A glutamate set in a helix marks the site on this target, an HTH gntR-type domain-containing protein.

Target: MVTLDPKDGRPLYLQIVDEVRRALVVGSLRPEDPLPSVRELAAQLVVNPRTVSQAYGELERQGVVYVRRGQGTFVSADAQPDRKERRALAREVARRALREAWRNGVGMEELVKSIREVAQEEGEPSGDAAGQGEKE

Starting nanobody: EVQLVESGGGLVQPGGSLRLSCAASGFIFSFYTMHWVRQAPGKGLEWIGRIRLGGTAYYAPSLKSLVTISRDNSKNTLYLQMNSLRAEDTATYYCVRGLGEYYDGGMDHWGQGTTVTVSS

In silico complex, binder last:
């Protein structure tokens, strides 16, 4: 299953870069976590390995990841999502939602009201179900 | 769009074994911690365990000896192996994607669930 969006208009390697940064923002990736090898991720995404290598290179340039020779690519110890990046991602999501609403004749106030209603209907899962499990 | 689809549930006799699967799409599966959670009829949610992107798994202490969580990142699939099933393991089992901002309960997407019934 492909998680990249060909309609995004950006090169695929930048989409991979953004997905790594998104995973860091949401905390699924943490400092010192290993990333999949170039070959493994290319197979998972059904893309040329060069595309993944390019993405990892860009992430390294940004200081998000680093390479341990013979062991692979890891999230940098200093890789913390900053407040500015989290806001930028939120604004990007909002911009896309607003454009889609305009295309369908939905105004901003109606969109916001609908978002609140849907969010209430969907609910969030109970937080205390995610326990401090024993390591296997 | 993020989708999680569980399968493999059904009727099983006490003492039996069952493997559940969860097919993931719409995100880079190998970047996320994944959870299994269950809900017995009339009961609250019970966390079973989680597995990190590198394959290290953590389990609820009461279930540690009975279940095994694994993942195949090449197939975007999460698995739950359950052994020595008992009537109290009857539940709907959910595949869940982890979300770190709400760390202890950071679960942003849930599957529809698959039902396991343990009965003679």
């Amino acid at each position: 299953m492909v998680t990249l969006d060909p309609k995004d208009g950006r090169p695929l390697y930048l989409q991979i870069v953004d997905e790594v940064r998104r995973a860091l923002v949401v905390g699924s990736l943490r400092p010192e976590d290993p990333l999949p090898s170039v070959r493994e991720l290319a197979a998972q995404l059904v893309v040329n390995p060069r595309t993944v290598s390019q993405a990892y290179g860009e992430l390294e340039r940004q200081g998000v990841v680093y390479v341990r020779r013979g062991q692979g690519t890891f999230v940098s110890a200093d890789a913390q999502p900053d407040r500015k990046e989290r806001r930028a991602l939120a604004r990007e999501v909002a911009r896309r939602a607003l454009r889609e609403a305009w295309r369908n004749g939905v105004g901003m106030e109606e969109l916001v009201k609908s978002i609140r209603e849907v969010a209430q209907e969907e609910g969030e899962p109970s937080g205390d179900a995610a326990g401090q499990g024993e390591k296997e | 769009e993020v989708q999680l689809v569980e399968s493999g549930g059904g009727l099983v006799q006490p003492g039996g074994s069952l493997r559940l699967s969860c097919a993931a799409s719409g995100f880079i599966f190998s970047f996320y911690t994944m959870h299994w959670v269950r809900q017995a009829p009339g009961k609250g949610l019970e966390w079973i365990g989680r597995i990190r992107l590198g394959g290290t798994a953590y389990y609820a202490p009461s279930l540690k000896s009975l279940v095994t969580i694994s993942r195949d990142n090449s197939k975007n699939t999460l698995y739950l192996q359950m052994n020595s099933l008992r009537a109290e393991d009857t539940a709907t089992y959910y595949c869940v994607r982890g979300l770190g901002e709400y760390y202890d309960g950071g679960m942003d997407h849930w599957g529809q669930g698959t039902t396991v019934t343990v009965s003679s």

Every structure and outcome here is a model's prediction, not an experimental finding. Numbering runs sequentially along each chain, and all replacements are in the binder.

## Candidate 1

Problem: The starting design has no reliable pose, so its contacts are unknown. How does Tyr103Phe + Asp104Leu, in CDR3, affect the bound state?

Solution: It is predicted to be about unaltered, and the start is kept. Shedding a hydroxyl and a negative charge leaves the pose unresolved.

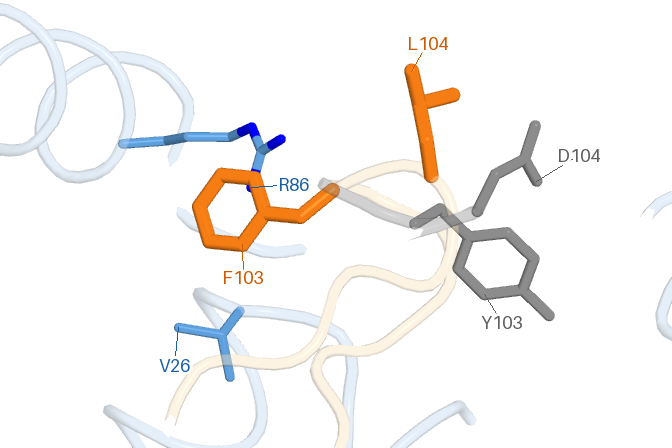
Tyr103Phe + Asp104Leu is shown with old side chains gray, new ones orange, and target Val26 and Arg86 blue. Throughout, dashed lines are the polar contacts of just the one model drawn; the description keeps to bonds found in a majority of the models.

## Candidate 2

Problem: Following Ile28Asn + Phe31Arg, in CDR1, how does the binder compare with the start?

Solution: It is predicted to bind worse. Both replacements trade a hydrophobic side chain for a polar one, perhaps removing surface that could be buried.

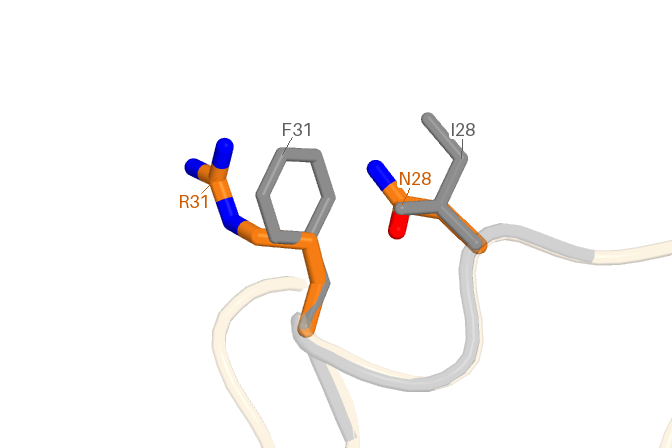
Ile28Asn + Phe31Arg is shown with no target residue near enough to draw.

## Candidate 3

Problem: Would Phe27Leu + Gly105Gln, in CDR1 and CDR3, loosen or tighten the binder's hold on the target?

Solution: Loosen it, the model says. An aromatic ring and a flexible glycine disappear together, and no dependable pose shows which matters.

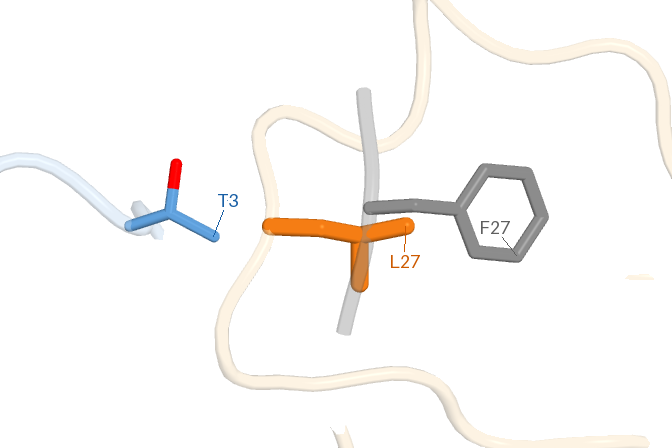
Phe27Leu appears beside target Thr3.

## Candidate 4

Problem: In which direction does Phe31Trp + Tyr59Phe, enlarging a CDR1 ring and removing a CDR2 hydroxyl, push binding?

Solution: Downward, by prediction, although both positions stay aromatic. The placement is too uncertain to explain why.

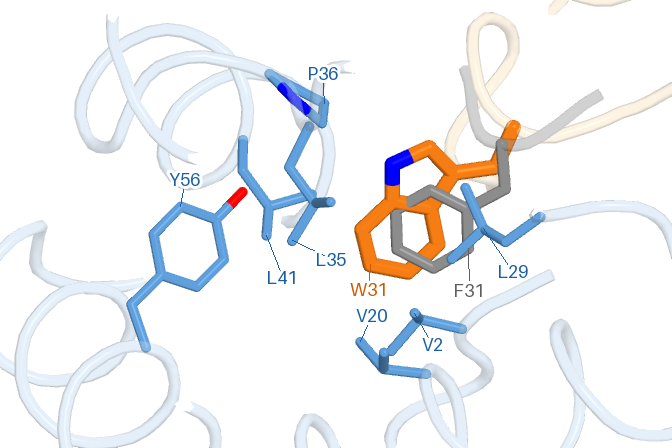
Phe31Trp appears with target Val20, Leu29, Pro36 and Leu41.

## Candidate 5

Problem: What does Gly100Ser + Met107Ser, in CDR3, do to the bound state?

Solution: Its computed stability stays about level. These small polar side chains bring no settled pose, and neither is kept.

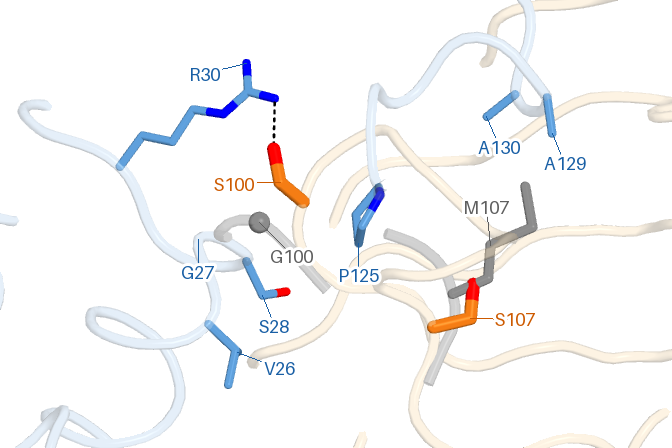
Gly100Ser + Met107Ser appears with target Val26, Ser28 and Pro125.

## Candidate 6

Problem: With Phe31Trp + Tyr32His changing adjacent CDR1 rings, how does the binder compare with the start?

Solution: Predicted binding is weaker, still without a clear pose. Both candidates carrying Trp31 lose ground, hinting that it is too bulky, though neither isolates it.

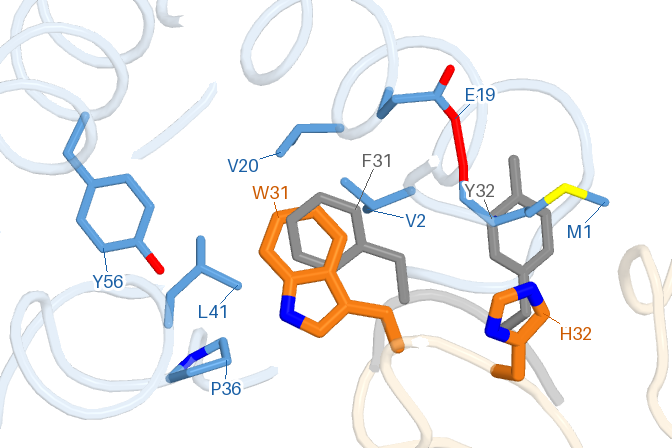
Phe31Trp + Tyr32His appears with target Glu19, Val20 and Pro36.

## Candidate 7

Problem: Would Tyr32Trp + Gly98Glu, in CDR1 and CDR3, help or hinder binding?

Solution: It is predicted to help, giving the best design so far. A credible pose emerges, with Trp32 resting on target Val26 and Ser28, while Glu98 makes no lasting contact. The broad indole ring may anchor CDR1, though an indirect effect of Glu98 is possible. Both carry forward.

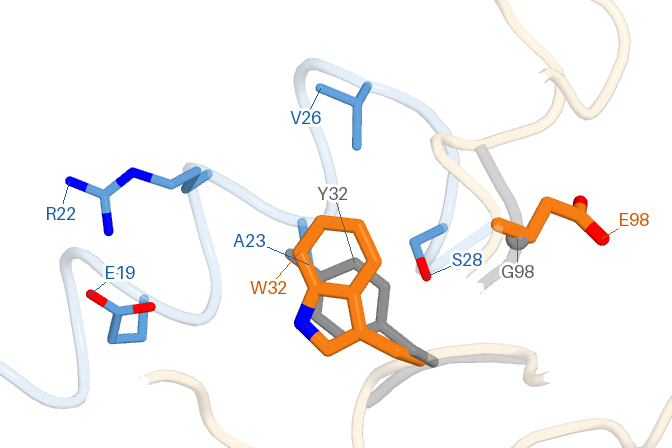
Tyr32Trp + Gly98Glu appears with target Glu19, Val26 and Ser28.

## Candidate 8

Problem: In CDR2, Ala57 shares a backbone hydrogen bond with target Glu136. In CDR3, Tyr102 lies against target Val25, Val26, Gly27 and Pro81, and hydrogen-bonds to Gln80 and the Val26 backbone. Which way does Ala57Gln + Tyr102Glu move binding?

Solution: Sharply downward in the model, and the pose becomes uncertain. A charged glutamate probably cannot replace a ring on that largely nonpolar patch, although Gln57 may contribute.

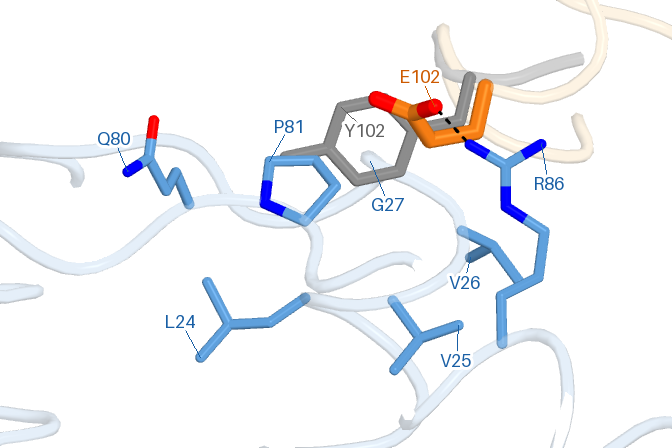
Tyr102Glu appears with target Val25, Val26, Gln80 and Pro81.

## Candidate 9

Problem: CDR1's Phe27 grazes the target's first three residues, and CDR3's Met107 leans on target Pro125. How does Phe27Tyr + Met107Tyr affect the bound state?

Solution: Little change is predicted, and the pair is dropped. Tyr27 makes a backbone hydrogen bond to target Thr3, while Tyr107 only brushes target Gln132. Contacts lost elsewhere, with target Ser126 and Glu134, may offset the gain.

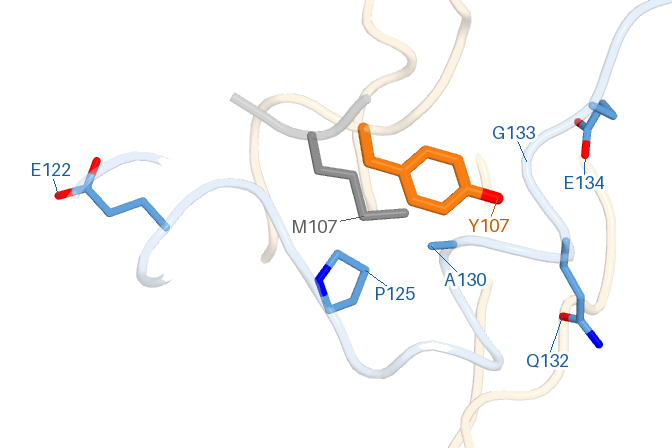
Met107Tyr appears with target Pro125 and Gln132.

## Candidate 10

Problem: CDR1's Ser30 hydrogen-bonds to target Gln44, while CDR3's Asp104 has no regular target partner. How does Ser30Val + Asp104Ile compare with the best design so far?

Solution: It is expected to bind better, and both replacements stay. Val30 meets target Pro36, while Ile104 finds no steady contact. The pose shifts, giving up contacts with target Arg30, Pro125 and Ser126, but binder Ile28 now nestles against target Leu4 and Ile16 and forms a backbone hydrogen bond to Glu19. Better hydrophobic seating of CDR1 plausibly outweighs the losses.

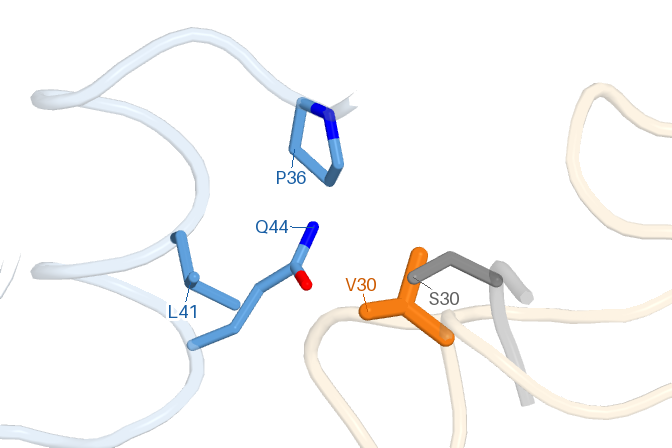
Ser30Val appears with target Pro36, Leu41 and Gln44.

## Candidate 11

Problem: CDR1's Gly26 skims target Thr3, and CDR3's Leu99 skims target Val26 and Val93. Hypothetically, would Gly26Val + Leu99Met give a weaker binder or a stronger one?

Solution: A stronger one, by prediction, so both carry forward. Binder Val26 contacts target Asp5 and hydrogen-bonds, backbone to backbone, with target Val2, as binder Phe27 now does with target Thr3. Binder Trp47 also reaches target Ala129, while Met99 hardly meets the target. Valine favors extended backbones, which may encourage this strand-like pairing.

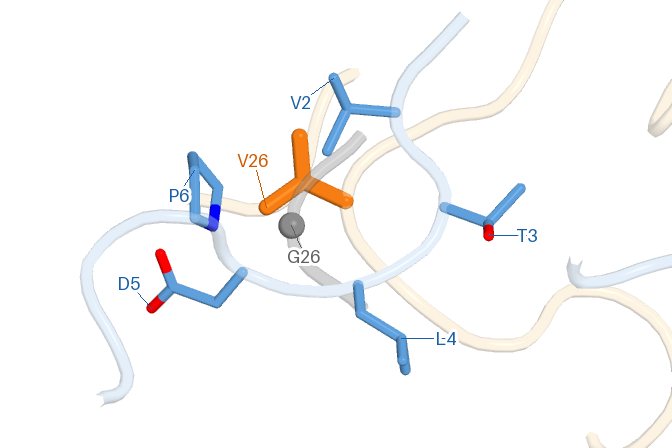
Gly26Val appears with target Val2, Thr3 and Asp5.

## Candidate 12

Problem: CDR1's Ile28 sits among target Leu4, Ile16, Glu19 and Leu45, and CDR2's Tyr58 lies along target Gly133, Glu134 and Lys135. Where does Ile28His + Tyr58Arg push binding?

Solution: Far downward in the prediction, leaving no trustworthy pose. Polar histidine seems ill suited to that mostly aliphatic pocket, but Arg58 could also be responsible.

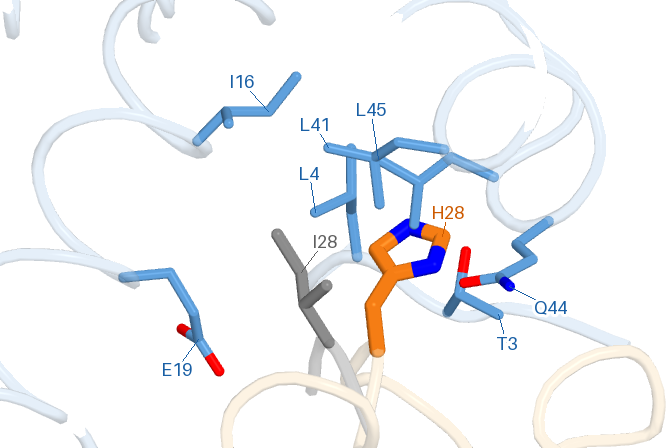
Ile28His is overlaid on the earlier pose with target Leu4, Ile16, Glu19 and Leu45.

## Candidate 13

Problem: CDR1's Thr33 makes a backbone hydrogen bond to target Ser28, and Tyr58 rests on the target's C-terminal tail. What does Thr33Leu + Tyr58Arg do to the bound state?

Solution: The modelled complex is strongly destabilised. Leu33 keeps the bond and presses on target Ser28, but Arg58 merely grazes target Glu134. The pose shifts, and binder Trp47 and Arg50 lose tail contacts. Arg58 features in two large setbacks, making it a suspect, though it is never tested alone.

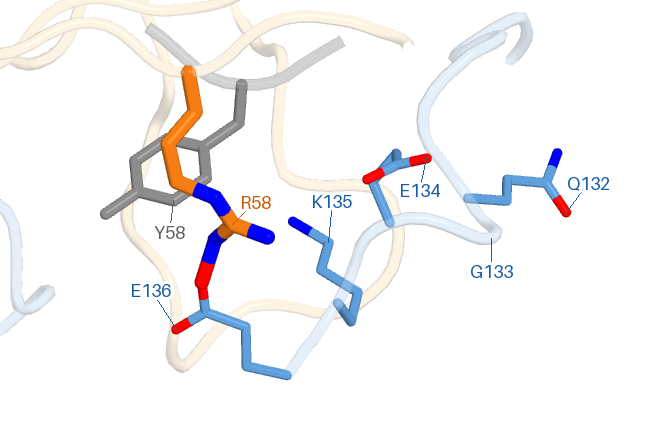
Tyr58Arg appears with target Gly133, Glu134 and Lys135.

## Candidate 14

Problem: CDR2's Tyr59 hydrogen-bonds to target Glu134 and Glu136 and lies against the latter, while Met107 now lacks a steady partner. How does Tyr59Asn + Met107His compare with the best design so far?

Solution: It is predicted to bind better, and both replacements are kept. Neither new residue holds the target. Framework Leu45 and Trp110 gain contact with target Pro125, while contacts with target Leu35, Gly131 and Lys135 lapse. The tail may settle differently, but the contacts do not clearly explain the gain.

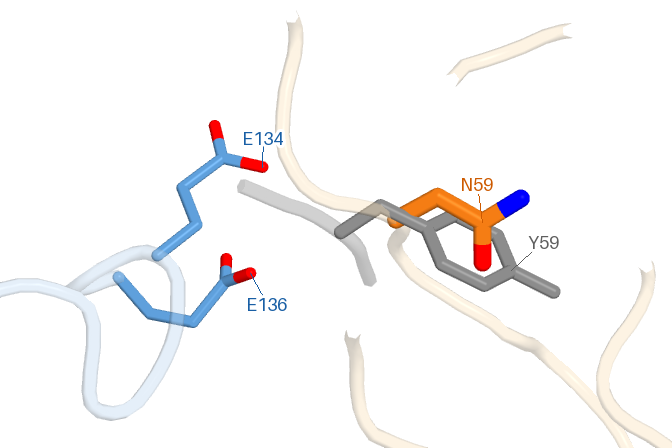
Tyr59Asn appears with target Glu134 and Glu136.

## Candidate 15

Problem: In CDR3, Arg97 just reaches target Glu19, and Ile104 target Glu122. Would Arg97Lys + Ile104Leu lower or raise affinity for the target?

Solution: Neither, the model suggests, so the pair is dropped. Lys97 has no stable contact, and Leu104 brushes target Pro125. Framework packing on that proline and a hydrogen bond from binder Thr33 to target Ser28 vanish, apparently at little cost.

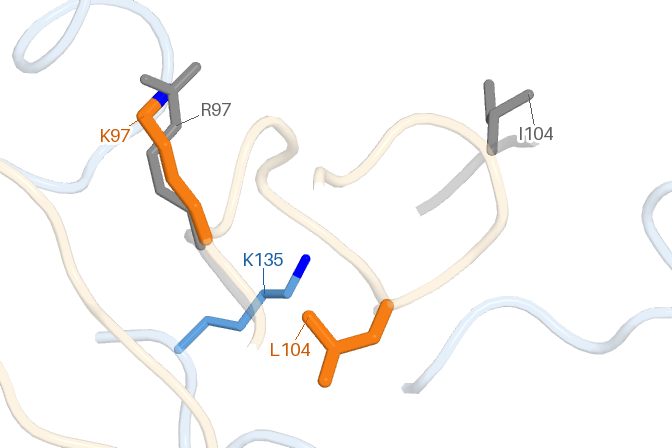
Arg97Lys + Ile104Leu appears with target Lys135.

## Candidate 16

Problem: CDR1's Phe31 nests among target Glu19, Val20, Leu29, Pro36 and Leu41, with a backbone hydrogen bond to Ser28. CDR3's Gly106 grazes target Glu122. In which direction does Phe31Arg + Gly106Ala push binding?

Solution: Steeply downward, by prediction, and the pose is no longer defined. Burying a charge in this hydrophobic hollow is probably costly. That fits Candidate 2, though Arg31 has a companion replacement both times.

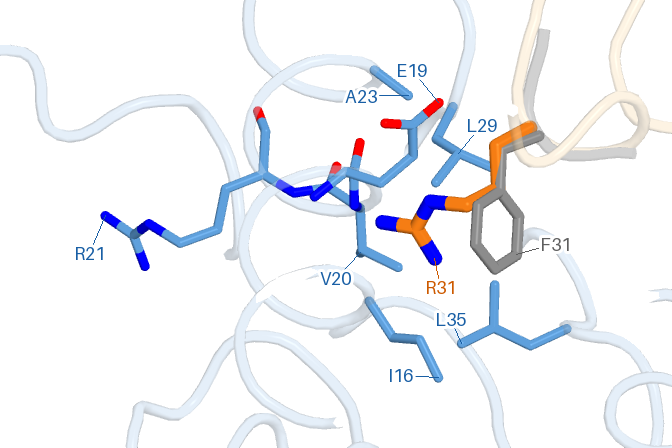
Phe31Arg is overlaid on the earlier pose with target Glu19, Val20 and Leu29.

## What the target wants

The best design overall is Candidate 14, predicted to bind far better than the start. It carries Gly26Val + Ser30Val + Tyr32Trp + Tyr59Asn + Gly98Glu + Leu99Met + Asp104Ile + Met107His.

Final sequence: EVQLVESGGGLVQPGGSLRLSCAASVFIFVFWTMHWVRQAPGKGLEWIGRIRLGGTAYNAPSLKSLVTISRDNSKNTLYLQMNSLRAEDTATYYCVREMGEYYIGGHDHWGQGTTVTVSS

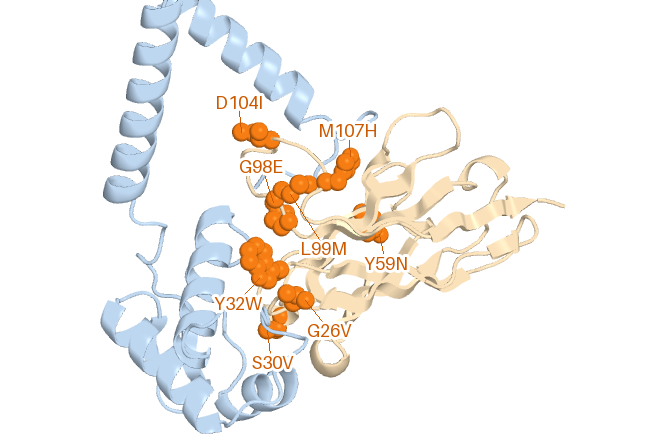
The whole final complex shows the target pale blue, the binder pale orange, and side chains changed from the start as orange spheres.

The predictions favor an interface carried by a hydrophobic CDR1. Valine suits binder position 26, where the backbone pairs with the target's N-terminus, and position 30, against target Pro36. Binder Ile28 supplies a branched aliphatic group and Phe31 a phenyl ring for the nonpolar pockets. Binder Trp32 lays a large ring along target Arg22, Ala23 and Val26 and hydrogen-bonds to Glu19, the helical glutamate.

Polar contacts surround this core. Binder Thr33 bonds to target Ser28, while binder Arg50 and Arg52, never varied, form salt bridges with target Glu136 and Asp33, respectively.

The predictions argue against polar side chains at binder positions 28 and 31, tryptophan at 31, and trading Tyr58 for arginine or Tyr102 for glutamate. Positions 104 and 107 appear more tolerant. Because the replacements come in pairs, each single-position preference remains an inference.